The chemical problem at this site was how to grip a mostly helical surface where acidic and basic side chains lie close beside greasy ones. A binder had to cover the nonpolar parts without burying a charge that had no partner. The target was the chaperone modulator CbpM from Algihabitans, possibly just one domain of it, and the binder was a nanobody of 118 residues.

Target sequence: MLMTLAEVVTRIDAAGLTITQTQLVYFAEQQWVRARQEEGAWYFDEQDAARAQLICEMREDMAINDEAMPLVLRLLDQVYALRGVIGEMQQVLGQLPAEERAEIEEKLRAALDG

Starting nanobody: EVQLVESGGGLVQAGGSLRLSCAASGSTSPSFGKRWYRQAPGKQRELVASIIIDGSTKYVDSVKGRFTISRDNAENTLYLQMNSLKPEDTAVYYCWDKKLENPYKEYWGQGTQVTVSS

Every structure and binding outcome here was a computed prediction, untested by experiment. Residues are numbered sequentially along each chain, rather than by an antibody convention.

In the starting model, the binder's Arg35 and Lys98 formed salt bridges with the target's Glu57, while Arg35 and framework residue Tyr37 hydrogen-bonded to the backbone of the target's Ala15. The binder's Phe32, Pro103 and Tyr104 gathered around the target's Leu54. This was the first running best, and every change that follows was made in the binder.

## Design 1

Once lysine 58 went to glutamate and glutamate 101 to arginine, the binder was predicted to hold the target more loosely. In CDR2, Lys58 had grazed the target's Glu60 and Asp61; in CDR3, Glu101 had rested against the target's Arg83. Both reversals put like charges near each other, which may explain why no reliable pose emerged.

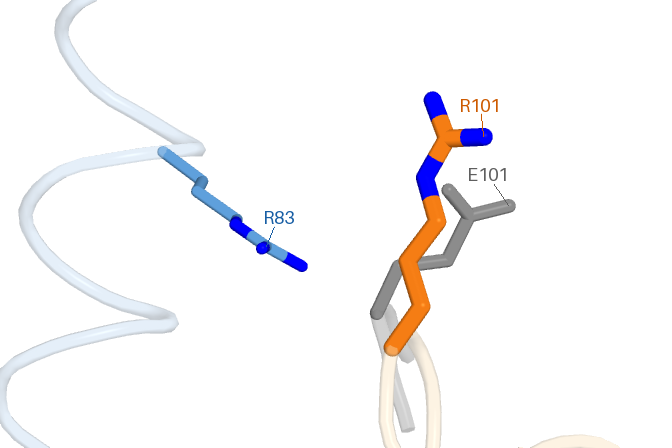
Glutamate 101 to arginine near target Arg83, with the old side chain gray, the new one orange and target residues blue. Dashes in these pictures mark polar contacts in a single prediction; some don't hold up in repeat predictions, and the text doesn't count them.

## Design 2

Next came proline 103 to glutamate and tyrosine 104 to glycine. Predicted affinity worsened. Both original CDR3 residues had covered the target's Leu54, and Tyr104 had also hydrogen-bonded to its Arg51. The variant could not be placed with confidence. Losing a ring and putting a charge beside leucine were both plausible costs.

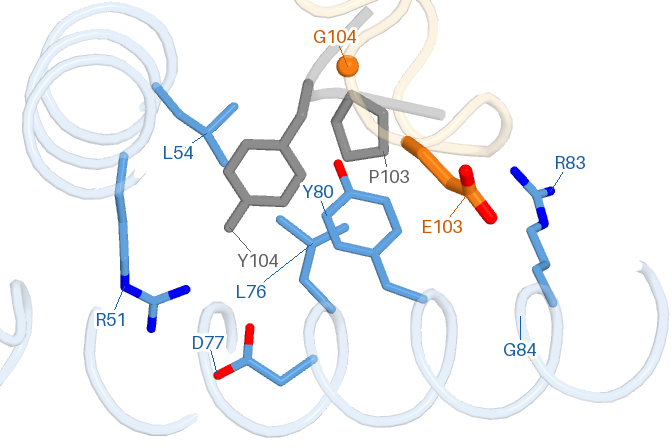
Tyrosine 104 to glycine and proline 103 to glutamate, near target Arg51, Leu54 and Tyr80.

## Design 3

Relative to the running best, lysine 58 to asparagine with lysine 98 to tyrosine seemed to disfavor complex formation in the model. The pair removed positive charge facing an acidic stretch, including CDR3's salt bridge from Lys98 to the target's Glu57, which tyrosine could not reproduce. No dependable pose remained, and the starting design stayed in place.

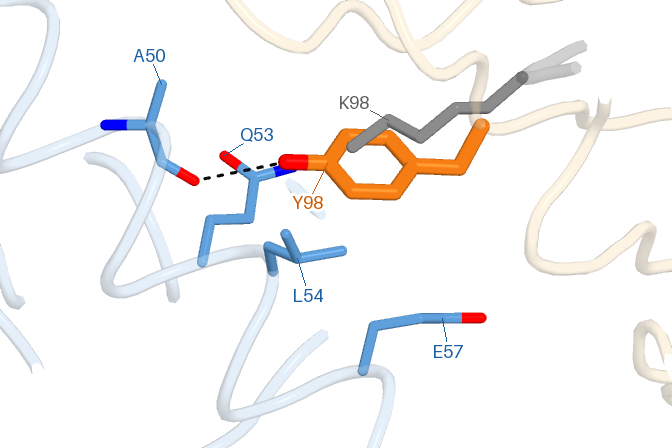
Lysine 98 to tyrosine, near target Gln53, Leu54 and Glu57.

## Design 4

With serine 50 changed to threonine and proline 103 to methionine, the binder was predicted to bind far more tightly. In CDR2, Thr50 just reached the target's Asp61, where serine had made no lasting contact. Met103 still covered the target's Leu54, and the backbones of Met103 and Leu100 now hydrogen-bonded to the target's Tyr80. Meanwhile, Phe32 came off the target's Leu54, and Asn102 off its Tyr80.

Proline has no backbone NH and restricts a loop's shape, so replacing it may have let CDR3 settle better, though threonine's share was unknown. This became the running best.

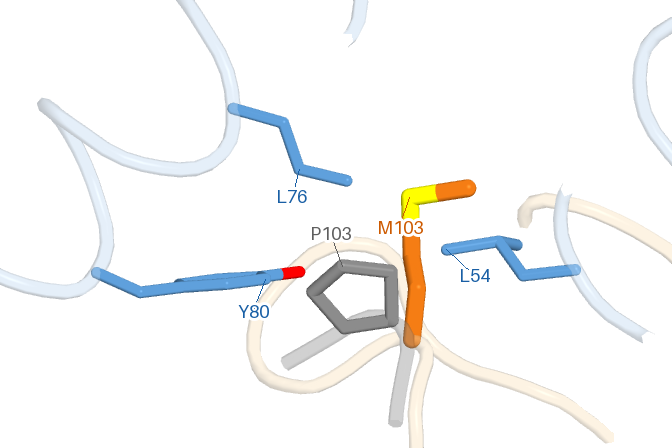
Proline 103 to methionine, near target Leu54, Leu76 and Tyr80.

## Design 5

Arginine 35 to aspartate was paired with glutamate 106 to tyrosine. Predicted affinity fell sharply, and the pose became uncertain. In CDR1, Arg35 had been bonding to the target's Ala15 backbone and bridging its Glu57 and Asp61, so aspartate would probably have been repelled. The design also gave up CDR3's Glu106, which had hydrogen-bonded to the target's Gln53.

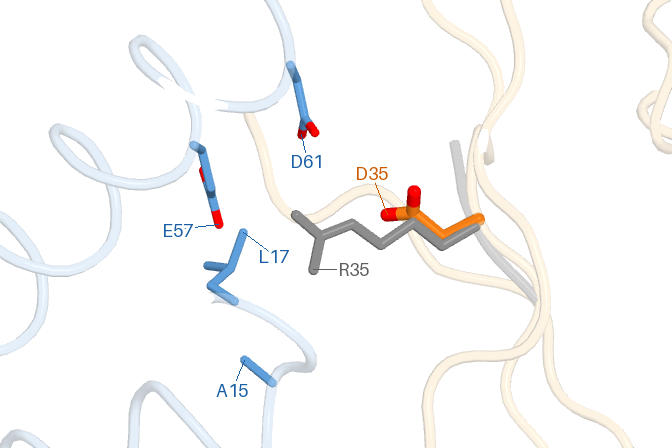
Arginine 35 to aspartate, with the variant laid onto the earlier pose, near target Ala15, Glu57 and Asp61.

## Design 6

Against the running best, phenylalanine 32 to tyrosine with isoleucine 52 to arginine was predicted to disfavor binding. In CDR1, Tyr32 gained a hydrogen bond to the target's Glu57 but left its Met58. In CDR2, Arg52 reached the target's Glu60 backbone but lost isoleucine's contact with its Met62.

The binder's Asn102 gained a hydrogen bond to the target's Tyr80, while Leu100 lost its own, and Lys58 lost a salt bridge to the target's Asp61. The new polar contacts apparently did not repay the losses.

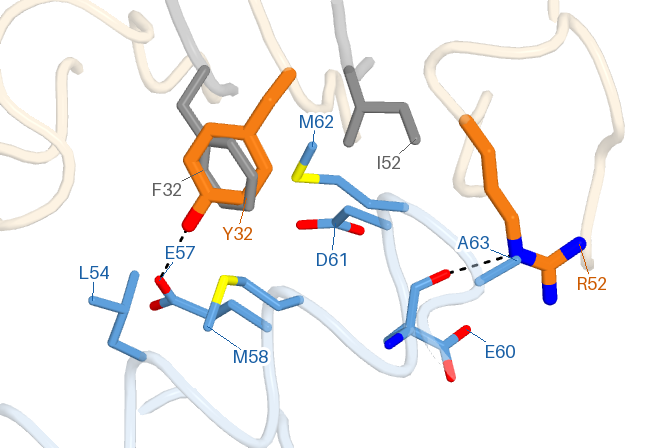
Phenylalanine 32 to tyrosine and isoleucine 52 to arginine, near target Glu57, Glu60, Asp61 and Met62.

## Design 7

Once arginine 35 became glutamine, isoleucine 52 proline and tyrosine 104 phenylalanine, the binder was expected to bind far more loosely. Glutamine could not form salt bridges, proline might have distorted CDR2, and phenylalanine lacked the hydroxyl available for bonding to the target's Arg51. Without a trustworthy pose, these explanations could not be separated.

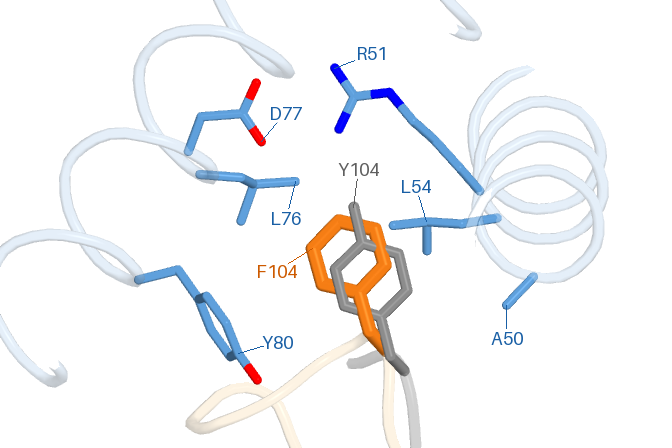
Tyrosine 104 to phenylalanine, near target Ala50, Arg51, Leu54 and Tyr80.

## Design 8

This design combined isoleucine 53 to phenylalanine, glutamate 101 to phenylalanine and tyrosine 104 to aspartate. Predicted affinity worsened greatly, with no convincing pose. CDR2's Ile53 had touched the target's Met62, and Glu101 had been peripheral. Tyr104 had lain across the target's Ala50, Arg51, Leu54 and Tyr80, a surface that a short, charged aspartate was unlikely to cover.

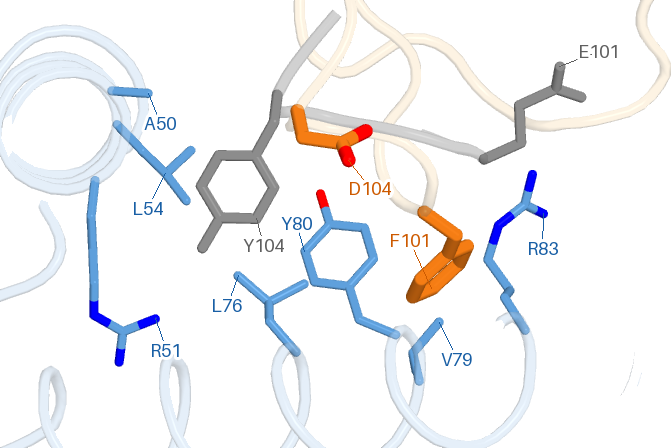
Tyrosine 104 to aspartate and glutamate 101 to phenylalanine, near target Arg51, Leu54, Tyr80 and Arg83.

## Design 9

Relative to the running best, methionine 103 to arginine with glutamate 106 to glutamine seemed to favor the modelled complex. Arg103 lay along the target's Leu54, Leu76 and Tyr80 and formed a salt bridge with its Asp77, despite approaching its positive Arg51. Gln106 kept the hydrogen bond to the target's Gln53 while removing a negative charge near its Glu57. Either change could have helped.

Elsewhere, Phe32 moved from the target's methionines to its Tyr80, Tyr104 reached its Gln47, and Lys58 lost the bridge to its Asp61. Both changes were carried forward.

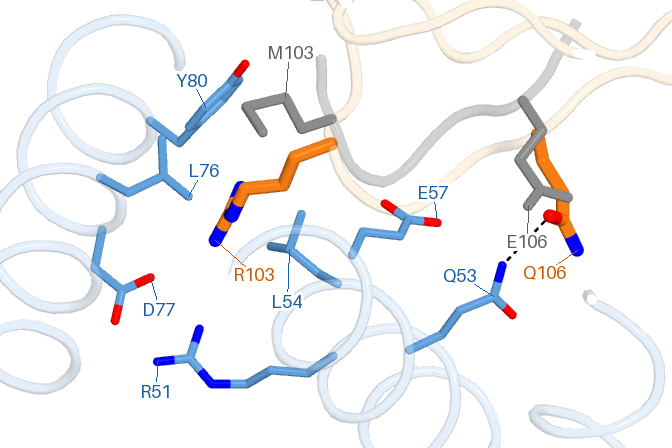
Methionine 103 to arginine and glutamate 106 to glutamine, near target Gln53, Leu54, Glu57 and Asp77.

## Design 10

With lysine 99 changed to arginine, glutamate 101 to aspartate and arginine 103 to methionine, the predicted grip loosened. Position 99 stayed clear of the target, and position 101 still only brushed it. Met103 kept contact with the target's Leu54 and regained the backbone bond to its Tyr80, but could not bridge to its Asp77. That loss seemed the likeliest cause.

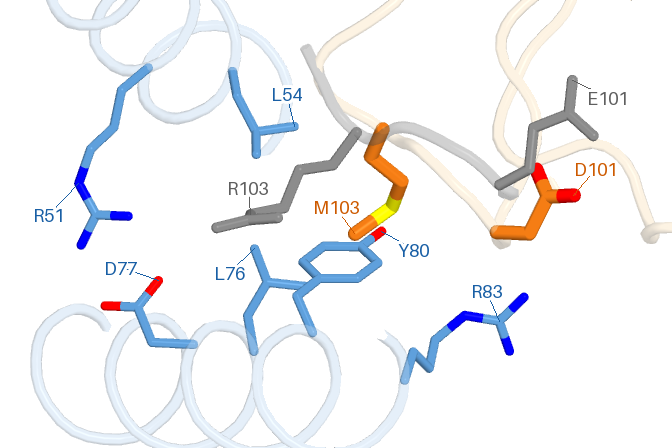
Arginine 103 to methionine and glutamate 101 to aspartate, near target Leu54, Asp77, Tyr80 and Arg83.

## Design 11

Next were arginine 35 to serine, lysine 98 to histidine and tyrosine 104 to leucine. Predicted affinity dropped steeply. Small serine and mostly neutral histidine were poor substitutes for the cations facing the target's Glu57, and leucine's side chain could not hydrogen-bond to its Arg51. Any of these might have left the pose unresolved.

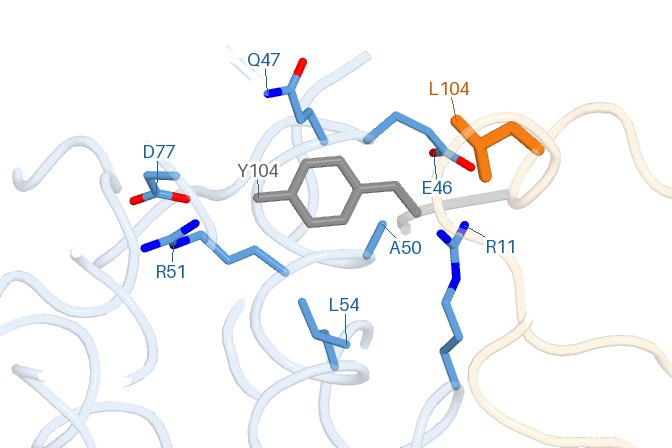
Tyrosine 104 to leucine, with the variant laid onto the earlier pose, near target Gln47, Arg51 and Leu54.

## Design 12

Compared with the running best, arginine 35 to lysine with leucine 100 to tyrosine was predicted to disfavor the complex strongly. Lys35 only skimmed the target's Leu17 and Asp61, making none of arginine's bonds. Tyr100 lost leucine's backbone bond to the target's Tyr80 and found no stable replacement. Contacts had weakened in both loops, so the loss could not be assigned to lysine alone.

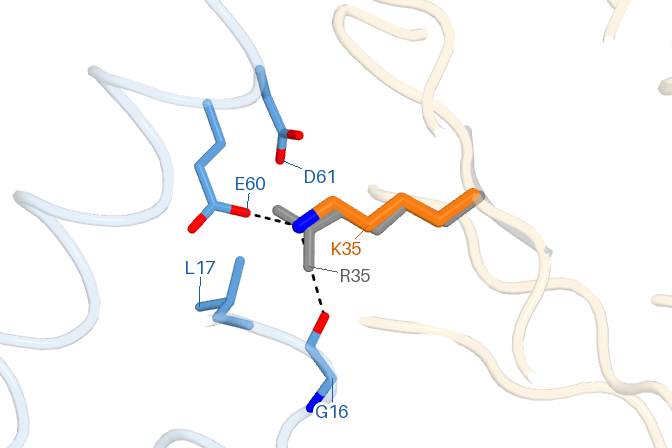
Arginine 35 to lysine, with the old binder laid onto the new pose, near target Leu17, Glu60 and Asp61.

## Design 13

Once leucine 100 went to asparagine and tyrosine 104 to alanine, the modelled binding was far weaker and the pose unreliable. Alanine removed the ring spanning the target's Gln47, Ala50, Arg51 and Leu54. Leu100 had bonded through its backbone, so any harm from asparagine was probably indirect, perhaps through loop shape.

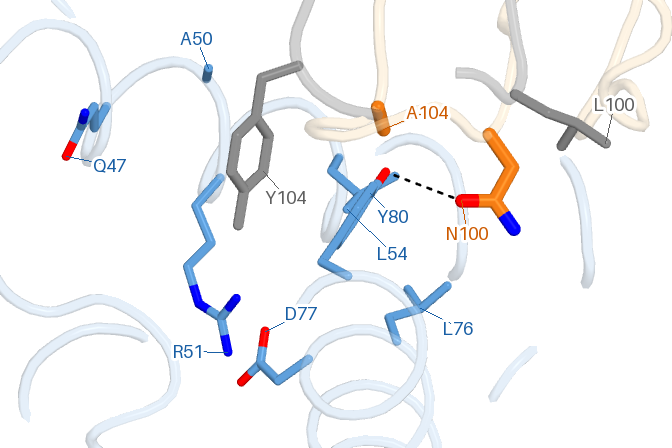
Tyrosine 104 to alanine and leucine 100 to asparagine, near target Arg51, Leu54 and Tyr80.

## Design 14

Threonine 50 to histidine came with isoleucine 52 to arginine and leucine 100 to isoleucine. Predicted affinity was much worse. Thr50 and Ile52 had both sat by the target's Asp61, and two larger residues may have crowded that spot. With no credible pose, nothing showed whether Ile100 could keep the bond to the target's Tyr80.

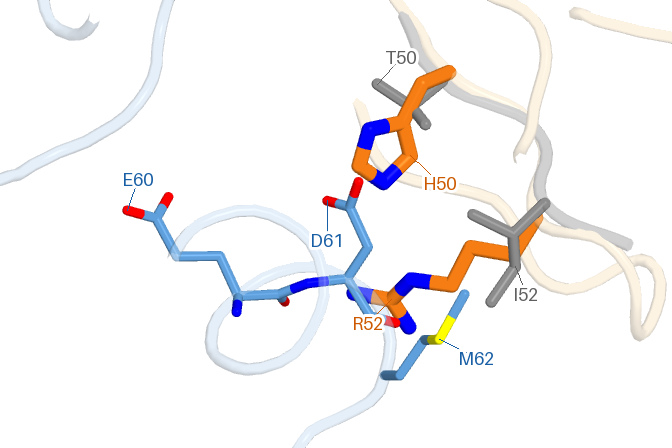
Isoleucine 52 to arginine and threonine 50 to histidine, with the variant laid onto the earlier pose, near target Glu60, Asp61 and Met62.

## Design 15

Relative to the running best, isoleucine 52 to threonine with arginine 103 to leucine seemed to disfavor binding in the model. Thr52 kept contact with the target's Asp61 and added its Met62. Leu103 retained only the target's Leu54, giving up Leu76, Tyr80 and the Asp77 salt bridge. A new backbone bond from Glu101 to the target's Arg83 apparently did not compensate. As in design 10, the result suggested that position 103 benefited from reach and positive charge.

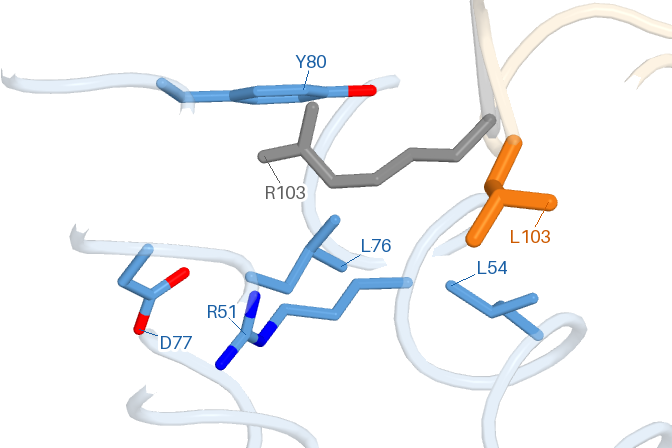
Arginine 103 to leucine, near target Leu54, Leu76, Asp77 and Tyr80.

## Design 16

With phenylalanine 32 changed to valine and arginine 35 to threonine, the binder was expected to hold far more loosely. Valine was probably too short to reach the target's Tyr80 as Phe32 had, and threonine offered no charge to its Glu57 or Asp61. The variant found no clear pose.

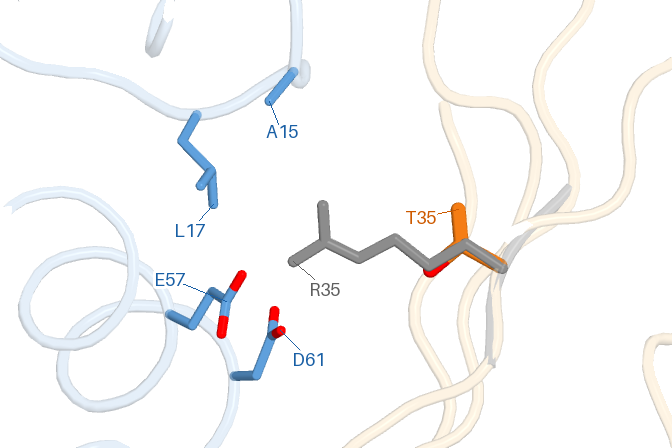
Arginine 35 to threonine, with the variant laid onto the earlier pose, near target Ala15, Glu57 and Asp61.

## Design 17

This design brought together glycine 33 to serine, arginine 35 to lysine and leucine 100 to isoleucine. Predicted affinity improved, making it the running best. Ser33, like glycine, made no lasting contact. Lys35 kept the salt bridge to the target's Asp61 but lost arginine's bonds to its Ala15 and Glu57. Ile100 preserved the backbone bond to the target's Tyr80, and Phe32 regained its Met62.

These contacts did not readily explain the gain. Lys35 and Ile100 had each appeared in much poorer designs, so their effects probably depended on the accompanying changes.

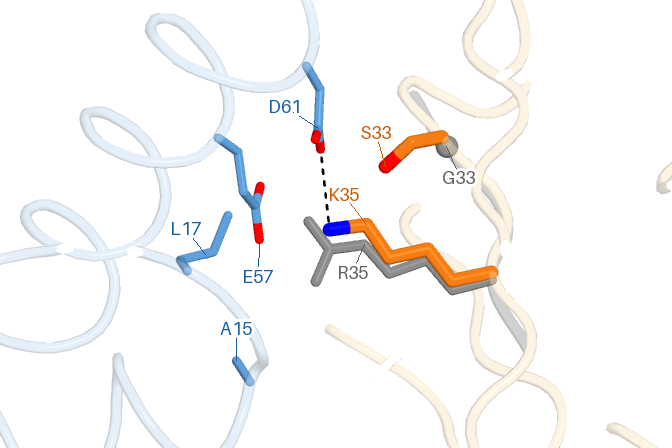
Arginine 35 to lysine and glycine 33 to serine, near target Ala15, Glu57 and Asp61.

## What the target asked for

Design 17 was the best overall, predicted to bind far better than the start, with moderate confidence in its interface. It carried Ser33, Lys35, Thr50, Ile100, Arg103 and Gln106.

Final nanobody: EVQLVESGGGLVQAGGSLRLSCAASGSTSPSFSKKWYRQAPGKQRELVATIIIDGSTKYVDSVKGRFTISRDNAENTLYLQMNSLKPEDTAVYYCWDKKIENRYKQYWGQGTQVTVSS

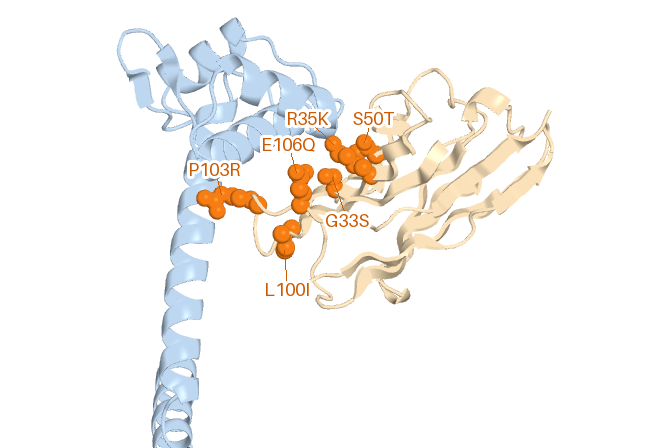
The final complex, with the target pale blue, the binder pale orange and side chains that differ from the start as orange spheres.

Changes always came in groups, so each preference was an inference. The predictions favored positive side chains at binder positions 35 and 98, facing the target's Asp61 and Glu57, and a neutral amide at 106 bonding to its Gln53. They favored arginine at 103, long enough to cross the target's Leu54 and Tyr80 and pair with its Asp77. They also favored tyrosine at 104, covering the target's Leu54 and bonding to its Arg51; every design replacing it lost a reliable pose.

Around that core, the preferred binder kept Phe32 against the target's Met62 and Tyr80, Ile52 against its Asp61 and Met62, and leucine or isoleucine at 100, with the backbone bonded to its Tyr80. Tyr37 held the target's Ala15 backbone, but was never varied. The predictions argued against neutral or acidic residues at 35, losing the charge at 98, crowding positions 50 and 52, and giving up the tyrosine at 104.